# Editing a nanobody against a Peptostreptococcus DUF1492 protein

The target is a DUF1492 domain-containing protein from Peptostreptococcus.

Target sequence: MDKKMVKANLQRVYLIKKNIKTLEEQLMEIDTKIKGGAITYSEKVQTSGLGSTESLMCKAVDLQYKINSIISEKLKLIDEIVGNIYKINDNTLEIILKMRYIDCYNWEKIAEKTGYTIRQVHRLHNRALEKYSHIIEF

Starting nanobody, numbered sequentially along its chain: QVQLVESGGGLVQAGGSLRLSCAASGSTSSIDIMGWYRQAPGKERELVAAILLATGEAYYADSVKGRFTISRDNAKNTVYLQMNSLKPEDTAVYYCAADDFETYETYWGQGTQVTVSS

Computed backbone of the complex, before any changes:
């Protein structure tokens, strides 16, 4: 498998984390509106029938529930990738991939935290990608 | 070192379509991910869509899923956002973004206005 494609598989974590952050910001916005009463006041004029305020509050809570469900699905995708990293069964290679792709550390920080030289980190990273590629092919 | 040029924005009626383009130039060899963000007045910039350049795998905000499609042309270092079934709430400045995976830094375009009228 091409090295660039193997990296892309791991880089999904970076994108998934950005998506989760956006969803968490949406949850905060909805929660603020519920606690501040903004949804109740602004939507009350547009609705009809009995229980209009309760219906709008239920819709807001339902949206929060849906967003949390989506976050949970995205966290499961990250767990799957992490699980594949740990199938390598080489603690050093797993730490390199975790630091690079899960923690999103640059090479200098990985070298600092591991005590390896940057050259050693790159060598270990290449070996780790090779092992990982065999895991995701099966 | 990376320059991003967006095009294709404009004014469109609700239900209409627009196609955004973003061309990357400069030191693009370490750019692994490109995508689109949008910022409506008084709101925070939010991710709309992103694509992994190596595989073509795409990610979408749930608010645009099924209506927007991101695609790439690696030979031209260009990504596209096809926006269908546009709604007034899609009105925003749309920004192209490119992520440098060597540094974990993001490069931004200047933005292009998309306005959807009812």
């Amino acid at each position: 498998m091409d090295k660039k494609m193997v990296k892309a598989n791991l880089q999904r974590v970076y994108l998934i984390k950005k998506n989760i952050k956006t969803l968490e910001e949406q949850l905060m916005e909805i929660d603020t509106k519920i606690k501040g009463g903004a949804i109740t006041y602004s939507e009350k004029v547009q609705t009809s029938g009995l229980g209009s305020t309760e219906s709008l509050m239920c819709k807001a809570v339902d949206l929060q529930y849906k967003i949390n469900s989506i976050i949970s699905e995205k966290l499961k995708l990250i767990d799957e990738i992490v699980g594949n990293i740990y199938k390598i069964n080489d603690n050093t290679l797993e730490i390199i991939l975790k630091m690079r792709y899960i923690d999103c550390y640059n090479w200098e920080k990985i070298a600092e935290k591991t005590g390896y030289t940057i050259r050693q980190v790159h060598r270990l990273h290449n070996r780790a990608l090779e092992k990982y590629s065999h895991i995701i092919e099966f | 070192q990376v320059q991003l040029v967006e095009s294709g924005g404009g004014l469109v009626q609700a239900g209409g379509s627009l196609r955004l383009s973003c061309a990357a130039s400069g030191s693009t060899s370490s750019i692994d991910i490109m995508g689109w963000y949008r910022q409506a007045p008084g709101k925070e910039r939010e991710l709309v869509a992103a694509i992994l350049l190596a595989t073509g795998e795409a990610y979408y905000a749930d608010s645009v899923k099924g209506r927007f499609t991101i695609s790439r042309d690696n030979a031209k270092n260009t990504v596209y956002l096809q926006m269908n079934s546009l709604k007034p709430e899609d009105t925003a400045v749309y920004y192209c973004a490119a992520d440098d995976f060597e540094t974990y830094e993001t490069y931004w375009g200047q933005g292009t206005q998309v306005t959807v009228s009812s």

Nothing here was measured in an experiment: all structures and binding effects are computational predictions.

## CDR3 and CDR2 against target W107 and Q11

The first variant carried E102->I in the binder's CDR3, and its predicted affinity was much lower than that of the starting design, the initial reference. The glutamate had formed a hydrogen bond with target W107, which an isoleucine side chain cannot do. That loss may have mattered, but no reliable pose emerged to show it.

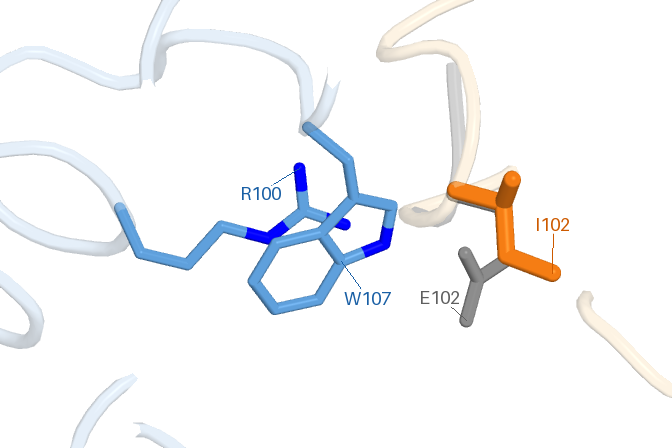
E102->I is shown near target R100 and W107, with the old side chain in gray, the new one in orange and target residues in blue. Only one of the repeated predictions is pictured each time, with dashes for its possible hydrogen bonds; the text goes by what most predictions agree on, which may be fewer bonds.

With L52->N in CDR2, predicted affinity increased. Leucine had rested against target A8, whereas asparagine, similar in size but polar, hydrogen-bonded to target Q11. Two amides pair readily, which probably suited this spot. Elsewhere, binder K43 gained a salt bridge to target E29 and binder E46 met target T22, while binder E57 lost its packing on target R12 and binder D99 its salt bridge to target K18. This variant became the reference.

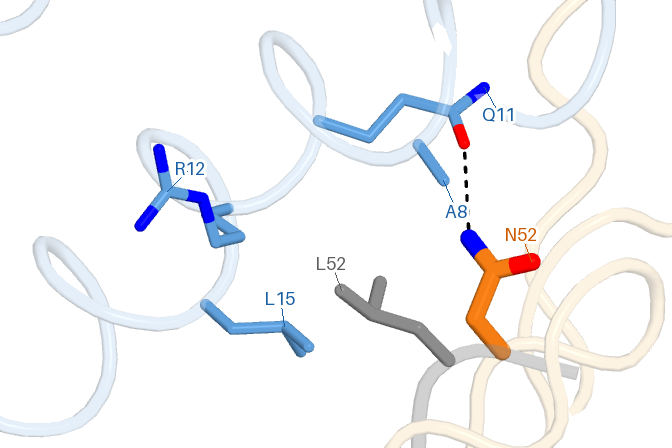
L52->N is shown with target A8, Q11, R12 and L15.

Y104->D in CDR3 lowered predicted affinity sharply. The tyrosine had hydrogen-bonded to the backbone of target R100 and lain against target R100, C104 and Y105. Aspartate is shorter and charged, but the variant could not be placed with confidence, so the contacts left the drop unexplained. The reference was unchanged.

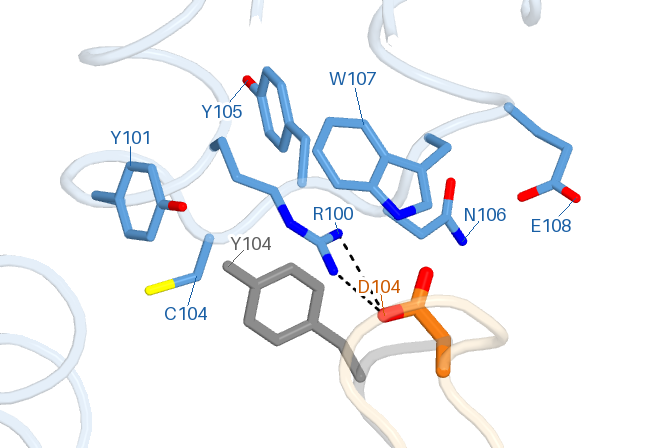
Binder Y104->D is shown with target R100, Y101, C104, Y105, N106, W107 and E108.

Predicted affinity was also far lower for A50->T in CDR2 combined with F101->Y in CDR3. Binder A50 had touched target L15, and binder F101 had packed against target Q11 and Y14 while its backbone bonded to target R100. Both edits added bulk and a hydroxyl, perhaps where there was little room. The pose was uncertain, and neither edit could be blamed individually.

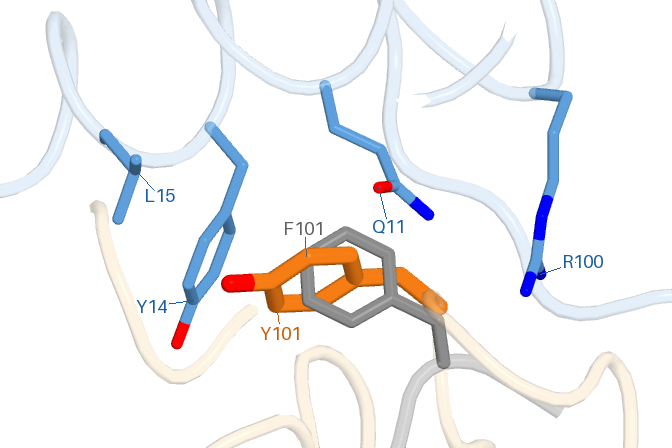
Binder F101->Y is shown with target Q11, Y14, L15 and R100.

## The loops around target L15 and R100

The CDR1 edit I33->S caused a large decrease in predicted affinity. Isoleucine had packed against target L15, and the serine variant found no dependable pose. A small polar side chain was probably a poor substitute for this hydrophobic contact.

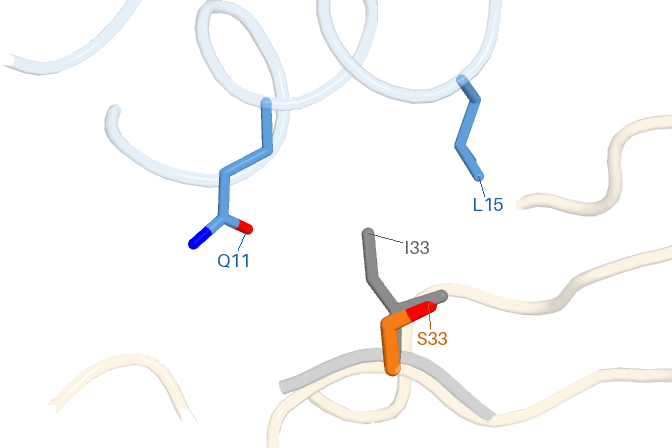
I33->S, laid onto the earlier design's pose, is shown with target Q11 and L15.

The next variant paired Y59->F in CDR2 with T103->D in CDR3, and predicted affinity was higher. Without its hydroxyl, the ring at binder position 59 stayed on target L15 but left target N19. Binder position 103 only grazed target N106, before and after.

New contacts appeared elsewhere: binder L47 packed on target K18, binder E57 formed a salt bridge with target R12, and the backbone of binder Y60 bonded to target N19. A less polar ring may have settled better against the leucine, although the effects of the two edits could not be separated. Both entered the reference.

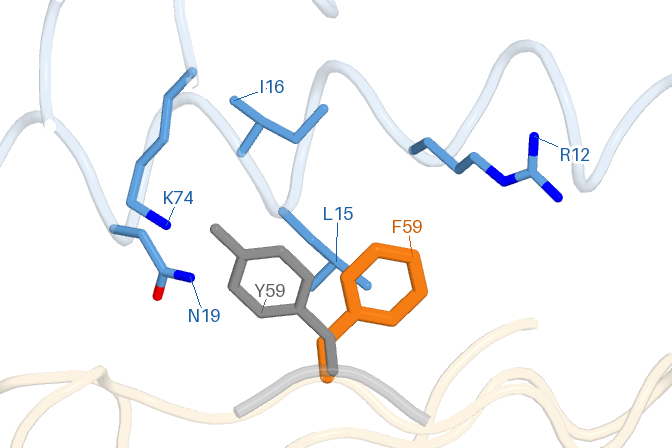
Y59->F is shown with target R12, L15, I16, N19 and K74.

Combining T55->S in CDR2 with Y104->D increased predicted affinity. Serine kept the contact that threonine had made with target M5. At binder position 104, the tyrosine's contacts with target R100, C104 and Y105 gave way to a salt bridge with R100, packing against target N106 and W107, and a hydrogen bond to the W107 backbone.

The backbone of binder F101 also bonded to target W107, and binder I33 reached target Y14. Binder E102 lost hydrogen bonds to the target R100 backbone partner site and to W107, and binder E57 traded its salt bridge with target R12 for packing.

Pairing an acid with an arginine was a plausible source of the gain. Yet Y104->D alone had fared badly in the earlier reference, so its effect apparently depended on the residues at binder positions 55, 59 or 103. Both edits were carried forward.

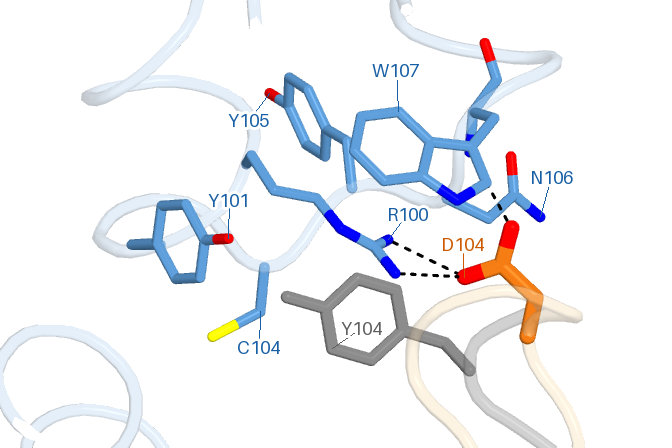
Binder Y104->D is shown with target R100, Y101, C104, Y105, N106 and W107.

## CDR1 and its neighbors along target K7 to L15

D32->R in CDR1 left predicted affinity far below the reference. The aspartate had formed a salt bridge with target K7 and both packed against and hydrogen-bonded to target Q11. No trustworthy pose was found with arginine, which removed the acid and presumably brought a repelling charge close to the lysine.

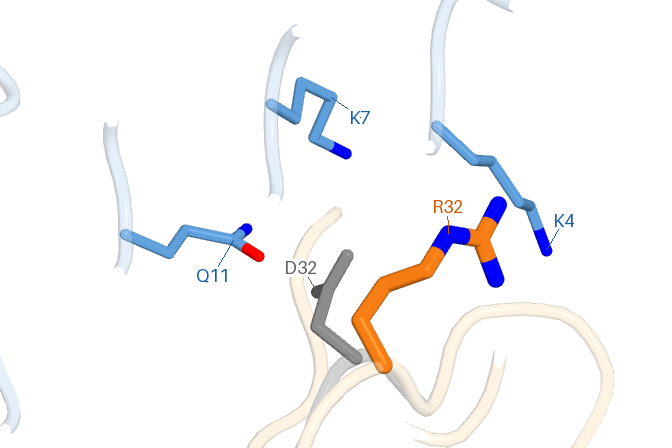
D32->R, laid onto the earlier design's pose, is shown with target K4, K7 and Q11.

For D32->N together with E57->Q, predicted affinity was again much lower. These edits kept roughly the same shapes but neutralized two acids, one paired with target K7 and the other lying against target R12. The binding mode was unresolved. The result suggested that negative charge mattered on this basic stretch, without showing which acid mattered more.

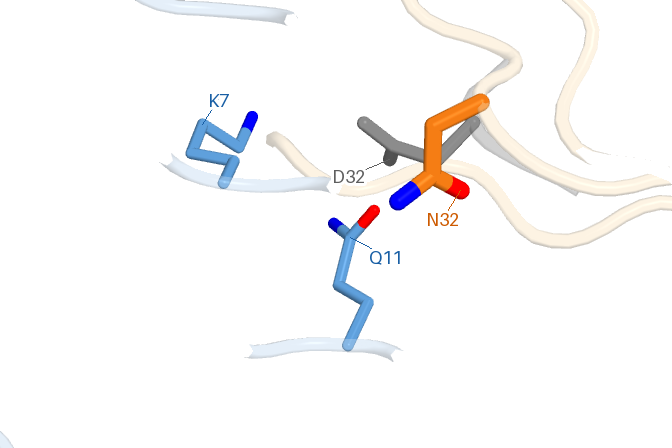
D32->N, laid onto the earlier design's pose, is shown with target K7 and Q11.

Predicted affinity decreased steeply with F59->L and F101->M. In the reference, binder F59 lay against target R12 and L15, whereas leucine touched target L15, I16 and N19. Methionine kept the packing of binder F101 on target Q11 and Y14 and its backbone bond to target R100, but lost the one to target W107. Binder D104 also stopped packing on W107, though binder E57 regained its salt bridge to R12. Many contacts survived, so one or both flat rings may have fitted better than their more flexible replacements.

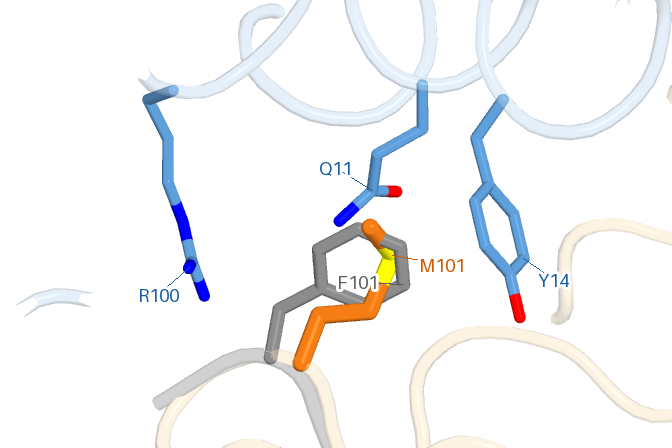
Binder F101->M is shown with target Q11, Y14 and R100.

The single edit D32->L gave a much lower predicted affinity, and its complex could not be modelled reliably. Leucine branches like aspartate but can neither pair with target K7 nor hydrogen-bond to target Q11 through its side chain. Since it brought no positive charge, losing the acid's interactions seemed costly even without repulsion.

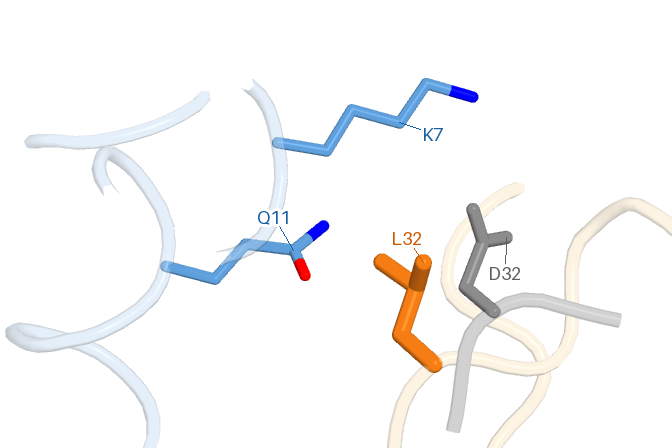
D32->L, laid onto the earlier design's pose, is shown with target K7 and Q11.

When I33->R was combined with D99->E in CDR3, predicted affinity fell a long way. Binder I33 had packed on target Y14 and L15, and binder D99 had touched and hydrogen-bonded to Y14. A charge on the hydrophobic patch or a longer acid could each have disturbed the fit, but there was no credible pose to tell them apart.

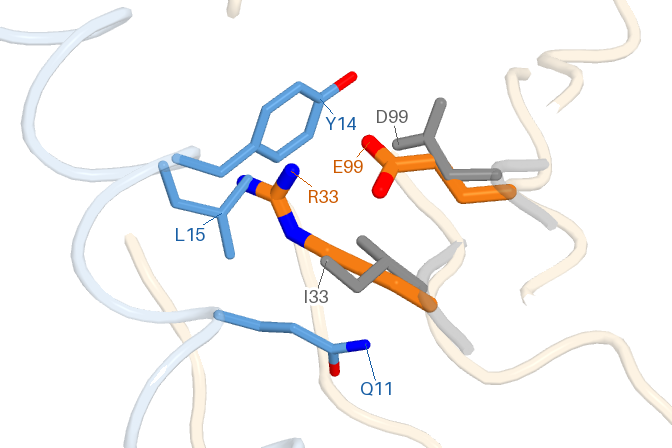
I33->R and D99->E, laid onto the earlier design's pose, are shown with target Q11, Y14 and L15.

## CDR2 and CDR1 along target K4 to L15

A variant with S55->W and F59->L had far lower predicted affinity. Tryptophan kept serine's contact with target M5 and added target A8, while leucine held target L15 but lost the ring's contact with target R12. Binder E57 formed a salt bridge to R12, but binder D32 lost its hydrogen bond to target Q11 and binder K43 its salt bridge to target E29. The bulky tryptophan may have nudged the binder out of place, although F59->L was also shared with an earlier poor variant.

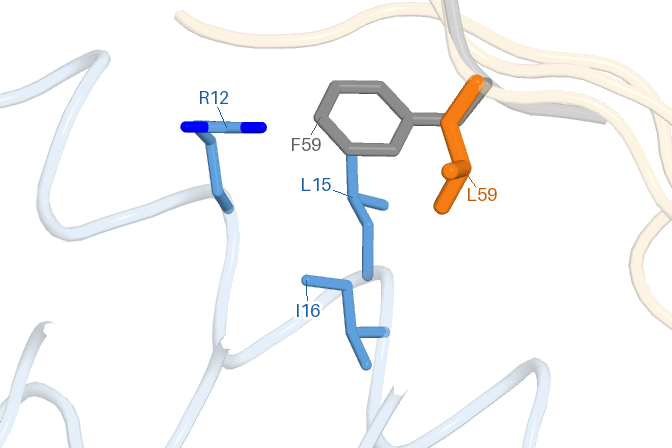
F59->L is shown with target R12, L15 and I16.

I33->R with F59->Y also decreased predicted affinity greatly. Neither the packing of binder I33 on target Y14 and L15 nor that of binder F59 on target R12 and L15 could be followed, because the pose was too uncertain. Earlier references had accommodated tyrosine at position 59, making arginine the likelier cause.

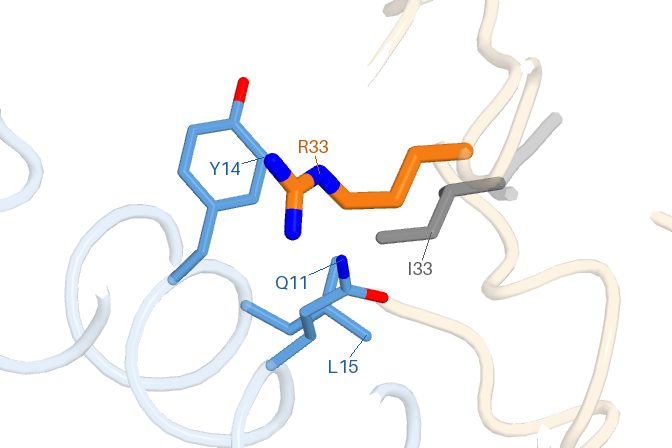
I33->R is shown with target Q11, Y14 and L15.

After S29->A in CDR1, predicted affinity was essentially unchanged. Serine and alanine both only brushed target K4, so the hydroxyl probably contributed little. The reference kept its serine.

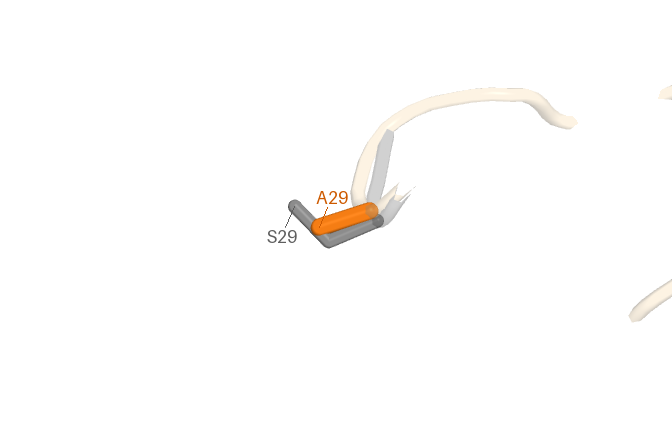
S29->A is shown, with no target residue close enough to be drawn.

With D32->G and A54->G in CDR1 and CDR2, predicted affinity was much lower. Glycine at binder position 32 lost the bonds to target K7 and Q11 and hardly reached Q11. At position 54, packing on target K4 gave way to a marginal contact with target A8. The pose shifted, and binder framework residues Y37, K43 and E46 lost their contacts with target K18, E29 and T22, respectively. Removing side chains and loosening the backbone may have unseated both loops.

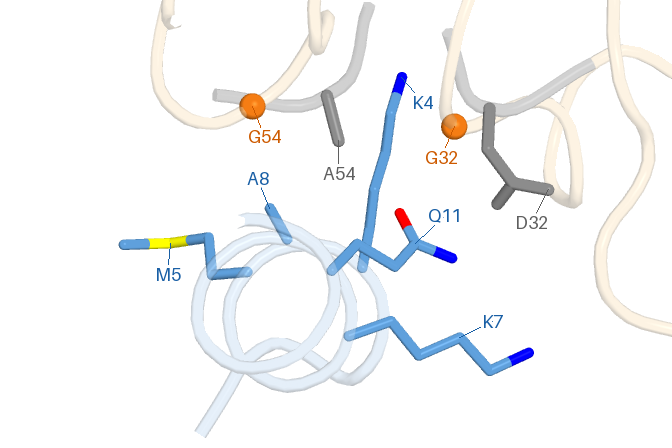
D32->G and A54->G are shown with target K4, M5, K7, A8 and Q11.

## The whole interface

The best design carried L52->N, T55->S, Y59->F, T103->D and Y104->D. Its predicted affinity was far higher than that of the starting nanobody, and its interface was modelled with confidence.

Final sequence: QVQLVESGGGLVQAGGSLRLSCAASGSTSSIDIMGWYRQAPGKERELVAAINLASGEAFYADSVKGRFTISRDNAKNTVYLQMNSLKPEDTAVYYCAADDFEDDETYWGQGTQVTVSS

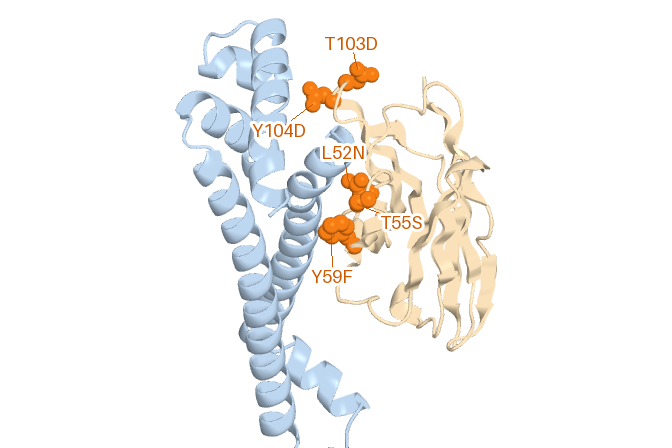
The final complex is shown with the target in pale blue, the binder in pale orange and the side chains that differ from the start as orange spheres.

The predictions favored a short acid at binder position 32, facing target K7 and Q11, and an amide at binder position 52 to bond with Q11. Around target Y14 and L15, they favored hydrophobic packing from binder I33, F59 and F101, with binder A50 and D99 retained, although only I33 was tested alone. Near target R100 and W107, they favored keeping binder E102 and placing an aspartate at binder position 104, the latter only alongside S55, F59 and D103.

They argued against removing the acid at binder position 32, putting a polar or charged residue at 33, or using isoleucine at 102. On the weaker evidence of paired edits, they also disfavored giving up the rings at 59 and 101 or adding bulk at 50 and 55.